# Nanobody substitutions at the surface of a BolA family regulator

A tryptophan on the C-terminal helix marked the binding site on the target, a bacterial BolA family transcriptional regulator. The binder was a nanobody of 117 residues, numbered here sequentially rather than by an antibody scheme.

Target sequence: MNLDNKIKSRLSKVMDIDYLSINNDTDKHVNHKNYDGGGHIELEIVSSAFEGLSILDQHKLVYKALEGMIKKEIHALAIKTTSTSDWKKE

Starting nanobody: QLQLVESGGGLVQAGGSLRLSCTASGSTQLMGWFRQGPGKEREFVAYIASDRGFTYYADSVKGRFTISRDNAKNTLYLQMNSLKSEDTAVYYCAAPRVRKGNLIKVWGKGTRVTVSS

Here is the predicted structure of the unmutated complex.
């Protein structure tokens, strides 16, 4: 299972995903002298699981879902979360 | 780069039906409909996620409107039944994109629906 599919699988176990963007910047980082073999991942997620949660608690859900991958397969993780209510505004 | 093109708007009598379409120039995961009535702010109507088919509707349209999509054609549909004069609006298709690390909505130019009493 590649990294992107593993991330999606883990997130799907704890939340209904309305939108997921995974940007894997590992190829950009492979050419750096500091490459450490881990993935540099950017996530954007829209989910109803984030309703009523602070941004911090929304991010905690993501980190909890990816527990065991952090500091192993994922060395750098940037996340941006949006609840379904926030997506519907405008 | 993503382009959304709506169609299917028109004039219809109250109680009637219309089906709107929105064709996307590329695949999207989440697509939705918004509308803007005369003198009103744009408001949410419905959305659908492609992965699990989750749908959500504004309270004002529940039971009357049905959102669906054809992923092979990158096309979103809105079946509108039991139309009321308050459904008169320009209907916009929307989909998310990430630009410079921010989630934005990409909009179509809209299709007009007029419900006459």
């Amino acid at each position: 299972m590649n990294l992107d599919n593993k991330i999606k699988s883990r997130l799907s176990k704890v939340m209904d995903i309305d939108y997921l963007s995974i940007n894997n910047d590992t190829d950009k980082h492979v050419n750096h002298k500091n490459y450490d073999g881990g993935g540099h991942i950017e996530l954007e997620i829209v989910s109803s699981a984030f309703e009523g949660l602070s941004i911090l608690d929304q991010h905690k859900l993501v980190y909890k879902a990816l527990e065991g991958m952090i500091k192993k397969e994922i060395h750098a993780l940037a996340i941006k979360t949006t609840s379904t209510s926030d997506w519907k505004k405008e | 780069q993503l382009q959304l093109v709506e169609s299917g708007g028109g004039l219809v009598q109250a109680g009637g039906s219309l089906r709107l379409s929105c064709t996307a120039s590329g695949s999207t995961q989440l697509m939705g409909w918004f509308r803007q009535g005369p003198g009103k702010e744009r408001e949410f109507v419905a959305y659908i996620a492609s992965d699990r088919g989750f749908t959500y509707y504004a309270d004002s349209v529940k039971g009357r409107f049905t959102i669906s999509r054809d992923n092979a054609k990158n096309t979103l549909y809105l079946q509108m039944n039991s139309l009321k004069s308050e459904d008169t609006a320009v209907y916009y298709c929307a989909a998310p994109r990430v630009r410079k690390g921010n989630l934005i909505k990409v909009w179509g130019k809209g299709t007009r629906v007029t419900v006459s009493s």

All structures and binding outcomes were computed, not measured. In the starting model, target Trp87 and Tyr19 contacted the binder's third complementarity-determining region (CDR3), while target Lys88 lay among aromatic binder residues. Each trial was compared with the parent, the best design up to that point.

## 1. Arg52Tyr

In a word, the prediction for Arg52Tyr was worse. Binder Arg52 had formed a salt bridge with Asp16 in a target loop, a pairing that neutral tyrosine cannot make. The variant could not be placed reliably on the target, so its contacts were unknown, and the parent was kept.

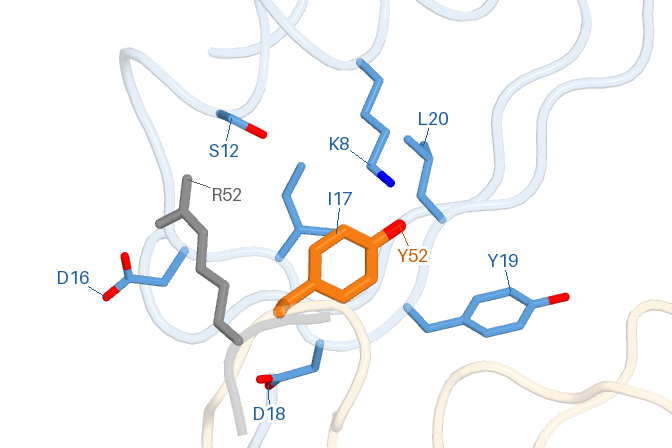
Arg52Tyr, with the old side chain in gray, the new one in orange and target residues including Lys8, Asp16 and Asp18 in blue. Throughout, dashed lines are the polar contacts of just the one model drawn; some don't hold up in repeat predictions, and the text doesn't count them.

## 2. Leu30Phe+Gly101Ala

The predicted consequence of Leu30Phe+Gly101Ala was weakened binding. Binder Leu30 in CDR1 had rested against target Asp18 and Trp87, and the backbone of Gly101 in CDR3 had hydrogen-bonded to target Lys80. Added bulk at either position may have interfered, but no dependable complex emerged to show this. Neither substitution was retained.

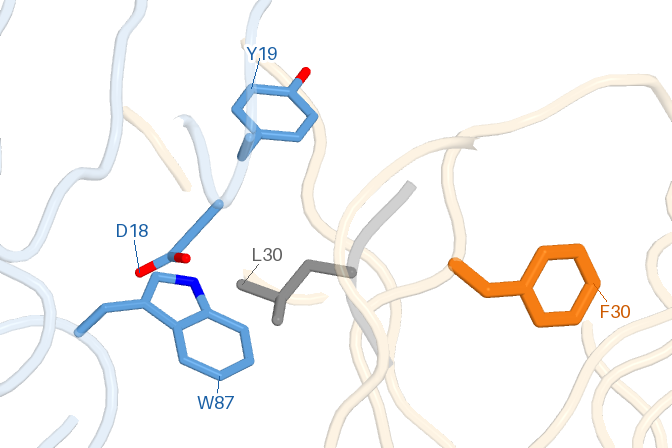
Leu30Phe beside target Asp18, Tyr19 and Trp87.

## 3. Tyr56Glu

The Tyr56Glu form was predicted to grip the target far more tightly. Binder Tyr56, on the strand following CDR2, had only leaned against target Lys88, whereas glutamate formed a salt bridge with it, the likely source of the gain. Elsewhere, the binder's backbone gained hydrogen bonds to target Asp18 and Tyr19, and its Leu103 left target Trp87. This variant became the parent.

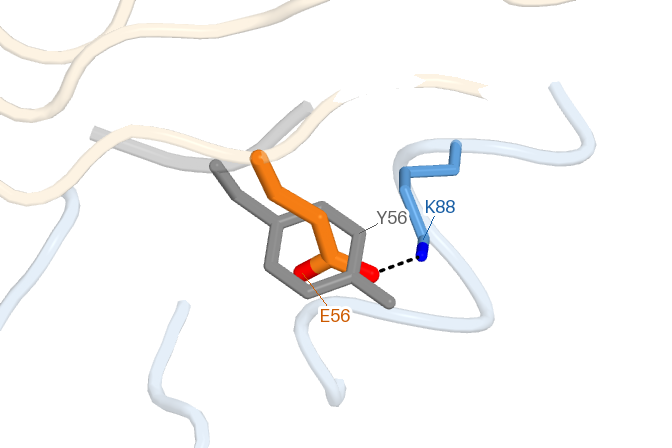
Tyr56Glu beside target Lys88.

## 4. Tyr47Asn+Asp51Glu+Leu103Trp

Tyr47Asn+Asp51Glu+Leu103Trp appeared beneficial to modelled binding. In CDR3, Leu103 had contacted target Tyr19 and Thr82 and made a backbone hydrogen bond to Glu44. The broader tryptophan spread across the target's strands, covering Tyr19, Glu44 to Val46 and Lys80 to Thr82, and hydrogen-bonded to the Thr81 backbone.

Binder Asp51 had only grazed target Ile17, but the longer glutamate reached a salt bridge with target Lys8. Binder Asn47 gave up most of the tyrosine's packing against target Thr84 and Lys88. All three substitutions were carried forward, although this trial did not separate their effects.

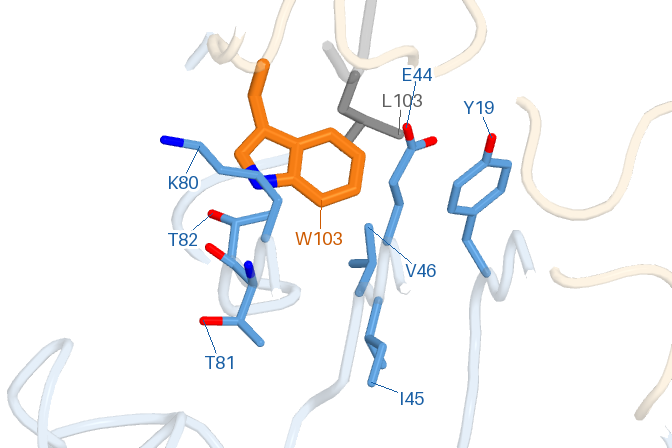
Leu103Trp with target Tyr19, Glu44 to Val46 and Lys80 to Thr82.

## 5. Asn47Tyr

The prediction for Asn47Tyr was best summed up as neutral. Restoring this framework tyrosine turned glancing contacts with target Thr84, Trp87 and Lys88 into packing, without evident benefit. The previous gain therefore probably came from binder Glu51, Trp103 or both. The parent kept Asn47.

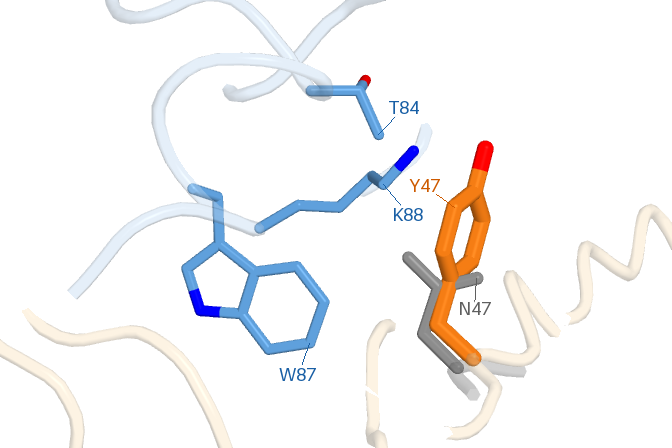
Asn47Tyr beside target Thr84, Trp87 and Lys88.

## 6. Gly32Phe

Gly32Phe resulted in greatly weakened predicted binding and was dropped. Binder Gly32 had lain just within reach of target Trp87, and the variant had no well-defined binding position. A phenyl ring may have filled space that glycine left for the target's tryptophan.

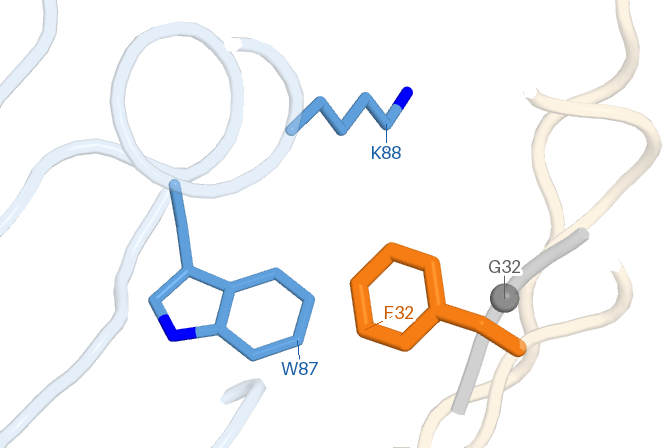
Gly32Phe beside target Trp87 and Lys88.

## 7. Glu56Gln

The Glu56Gln form was expected to hold the target far less tightly. Binder Glu56 had lain against target Lys88 and formed a salt bridge with it, while the variant yielded no trustworthy complex. Glutamine is similar in size but neutral, which suggested that the charge mattered. Glu56 was retained.

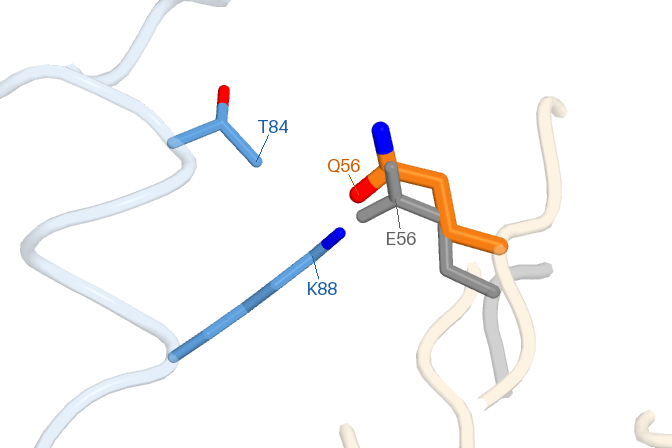
Glu56Gln near target Thr84 and Lys88.

## 8. Ser50Gly+Phe54Arg

Ser50Gly+Phe54Arg appeared favorable for computed binding. Neither CDR2 position had previously kept a consistent contact with the target. Now binder Gly50 made a backbone-to-backbone hydrogen bond with target Asp18, and binder Arg54 paired with the same aspartate's carboxylate. Binder Arg52, which had bridged to Asp18 in the parent, switched to target Asp16.

Glycine may have allowed a closer approach while arginine complemented this acidic patch, but neither was tested alone. The variant became the parent.

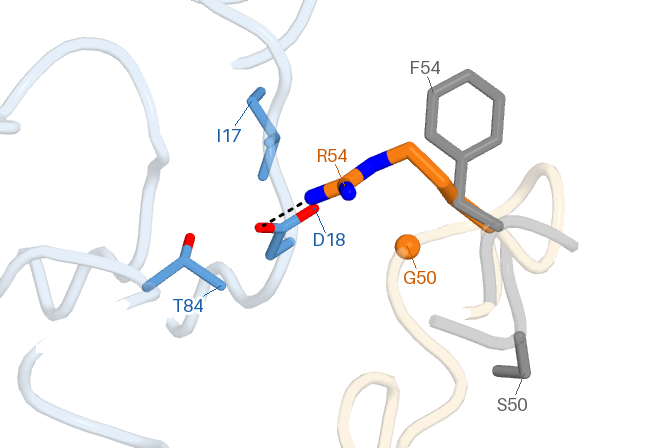
Ser50Gly+Phe54Arg with target Ile17, Asp18 and Thr84.

## 9. Gly101Tyr

In short, Gly101Tyr was predicted to be far worse. Its backbone hydrogen bond to target Lys80 survived, but binder Trp103 lost its packing and hydrogen bond with target Thr81, and binder Phe34 lost contact with target Trp87. Glycine may have permitted a loop shape that seated Trp103, and it was kept.

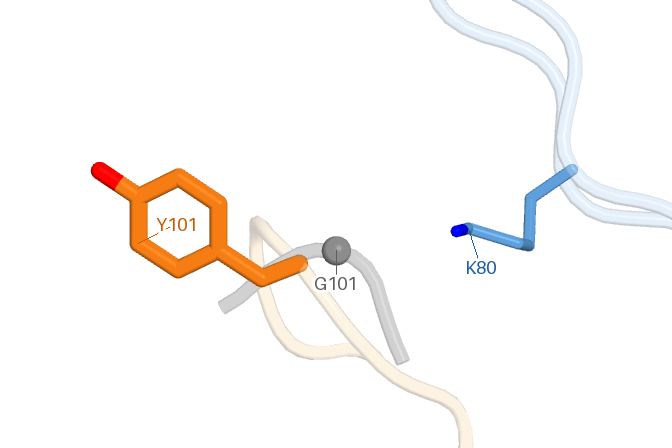
Gly101Tyr beside target Lys80.

## 10. Gln29Phe+Leu30His+Met31Asp

The computed consequence of Gln29Phe+Leu30His+Met31Asp was much weaker binding. Binder Gln29 had hydrogen-bonded to the target's Leu20 backbone, which a phenylalanine side chain cannot do. Binder Leu30 had nestled among target Asp18, Tyr19, Val46 and Trp87, a largely hydrophobic setting that may suit histidine less well, while binder Met31 had only brushed Trp87. The variant gave no reliable structure to distinguish these effects and was discarded.

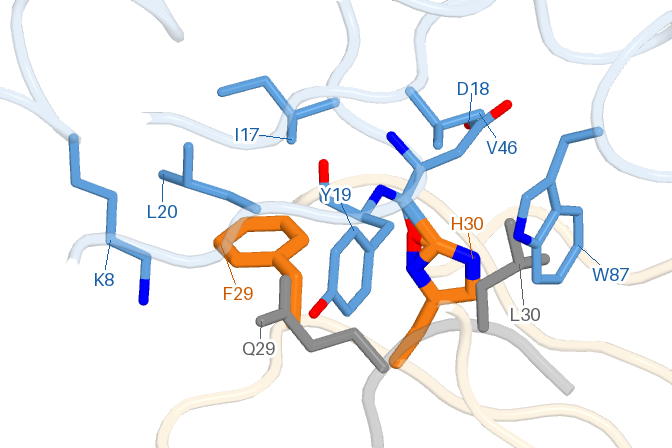
Gln29Phe+Leu30His near target Asp18, Tyr19, Leu20, Val46 and Trp87.

## 11. Val98Ser+Asn102Thr+Trp103Leu

The Val98Ser+Asn102Thr+Trp103Leu form had a far looser predicted grip. Binder Leu103 reached only Tyr19 and Glu44 of the target surface that tryptophan had covered. Binder Ser98 traded valine's packing against target Glu44 and Lys80 for a hydrogen bond to Glu44, and position 102 remained disengaged. Links from binder Arg52 to target Asp16 and from binder Gly101 to target Lys80 also disappeared. Reduced coverage of the strands was a plausible cause, and the parent stood.

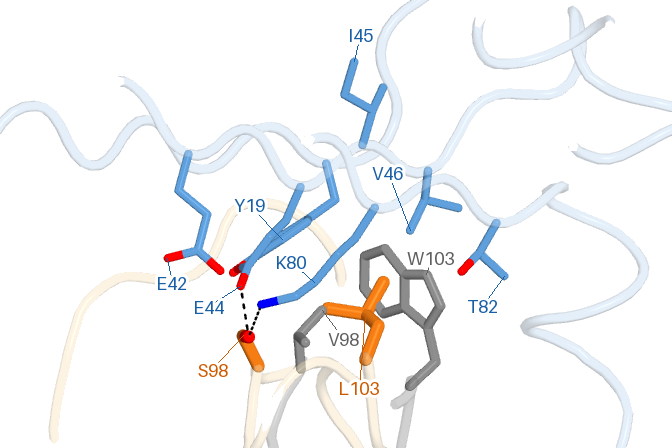
Val98Ser+Trp103Leu with target Tyr19, Glu44, Val46, Lys80 and Thr82.

## 12. Ala94Trp+Lys105Val

Ala94Trp+Lys105Val appeared highly detrimental to predicted binding. Binder Lys105 had lain along target Trp87 and hydrogen-bonded to its backbone, while binder Ala94 had skimmed the same residue. Valine lacks that hydrogen-bond donor, and tryptophan may have crowded the site. The variant found no convincing placement and was not adopted.

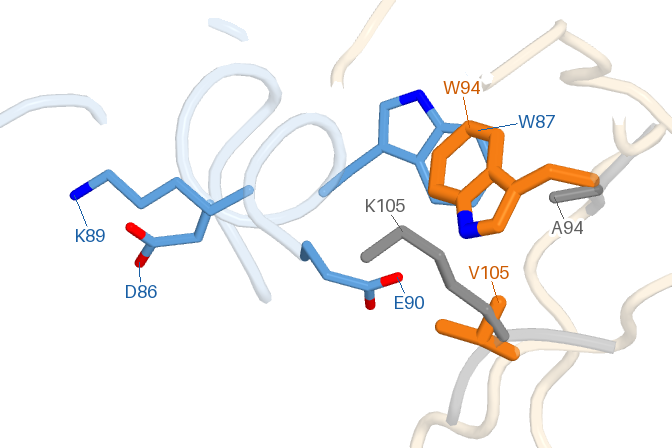
Ala94Trp+Lys105Val laid onto the parent's pose, near target Asp86, Trp87, Lys89 and Glu90.

## 13. Ala94Tyr+Ala95Arg

Put briefly, the prediction for Ala94Tyr+Ala95Arg was far worse. Both binder alanines, at the base of CDR3, had made marginal contact with target Trp87. The variant's arrangement was uncertain, but the outcome again suggested little room for large side chains there. The parent was unchanged.

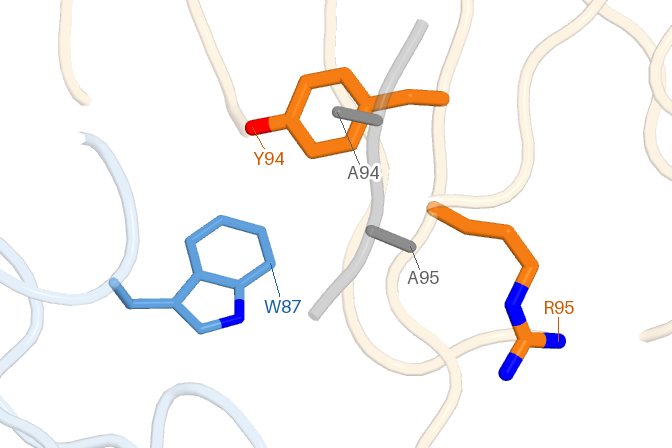
Ala94Tyr+Ala95Arg beside target Trp87.

## 14. Glu56Asp

Glu56Asp left modelled binding essentially preserved. The shorter aspartate kept both the packing and the salt bridge with target Lys88, supporting the inference that charge mattered more than length. Binder Arg52 lost its bridge to target Asp16, and binder Pro96 its contact with target Tyr19, at no clear net cost. The parent kept Glu56.

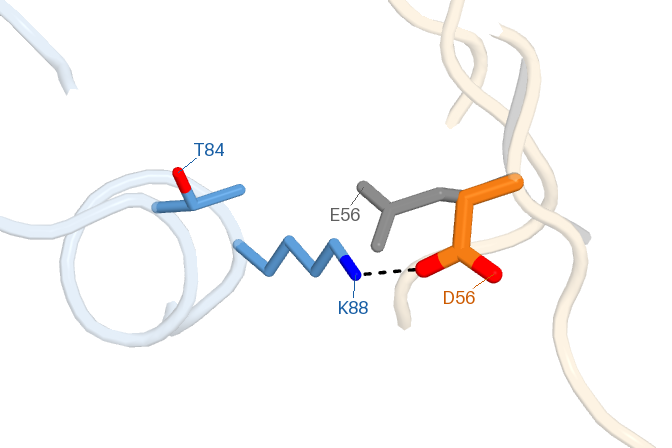
Glu56Asp near target Thr84 and Lys88.

## 15. Thr28Glu+Trp103Glu

The Thr28Glu+Trp103Glu form was computed to grip far less tightly and was set aside. Binder Glu103 merely grazed target Lys80, forfeiting tryptophan's broad packing and hydrogen bond, and binder Val98 also left Lys80. Binder position 28 went from no stable contact to a faint one with target Tyr19. Losing the indole and placing an acid near target Glu44 were the likelier causes, though neither substitution was isolated.

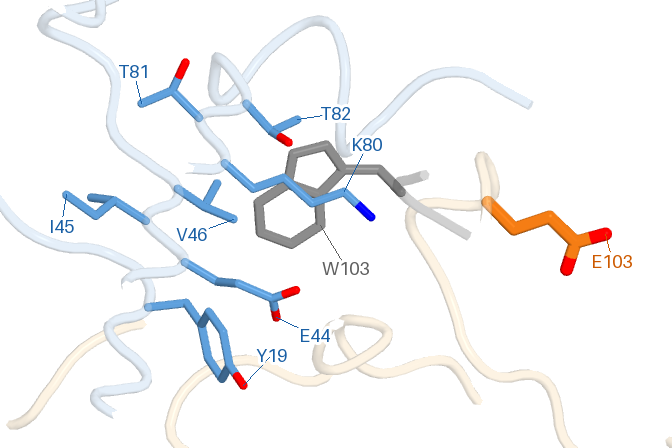
Trp103Glu with target Tyr19, Glu44 to Val46 and Lys80 to Thr82.

## 16. Gly32Trp+Val98Tyr

Gly32Trp+Val98Tyr appeared severely harmful to predicted binding. Binder Gly32 had bordered target Trp87, and binder Val98 had rested on target Glu44 and Lys80. No credible complex was obtained. Crowding at position 32 would agree with Gly32Phe, although the larger residue at 98 may have contributed. The parent was retained.

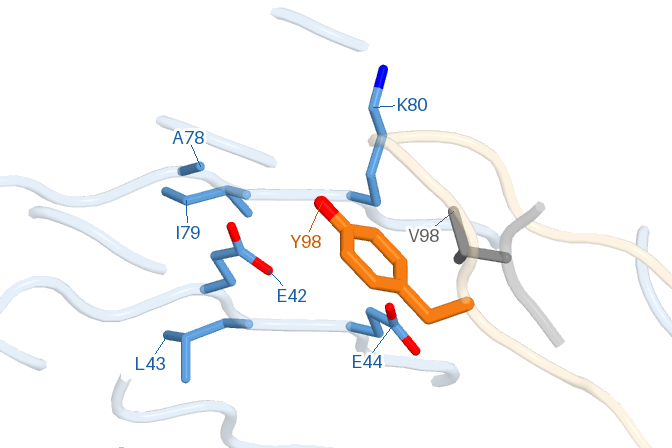
Val98Tyr laid onto the parent's pose, near target Glu42, Glu44 and Lys80.

## The best design and the target's preferences

The best design came from trial 8 and carried Tyr47Asn+Ser50Gly+Asp51Glu+Phe54Arg+Tyr56Glu+Leu103Trp. It was predicted to bind far better than the start, with a confidently modelled interface.

Final nanobody: QLQLVESGGGLVQAGGSLRLSCTASGSTQLMGWFRQGPGKEREFVANIAGERGRTEYADSVKGRFTISRDNAKNTLYLQMNSLKSEDTAVYYCAAPRVRKGNWIKVWGKGTRVTVSS

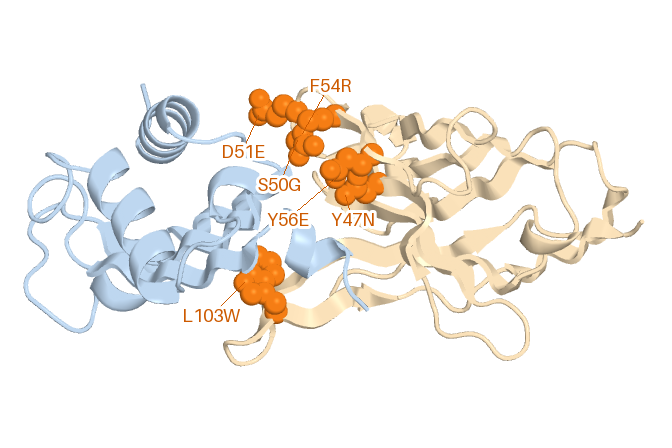
The whole final complex, with the target in pale blue, the binder in pale orange and side chains that differ from the start as orange spheres.

The predictions most clearly favored an acid, glutamate or aspartate, at binder position 56 opposite target Lys88. Evidence from combined substitutions also favored tryptophan at 103 across the target's strands, glutamate at 51 near target Lys8, and glycine at 50 with arginine at 54 beside target Asp18. Arginine was preferred to tyrosine at 52, while 47 accepted asparagine or tyrosine.

The models further favored keeping binder Gln29 and Lys105 for hydrogen bonds to the target's backbone, and Leu30 and Val98 for packing, though none was tested alone. They disfavored neutralizing position 56, shrinking or charging Trp103, enlarging Gly101, and adding bulk at positions 32, 94 and 95, where small binder residues appeared to leave room for target Trp87.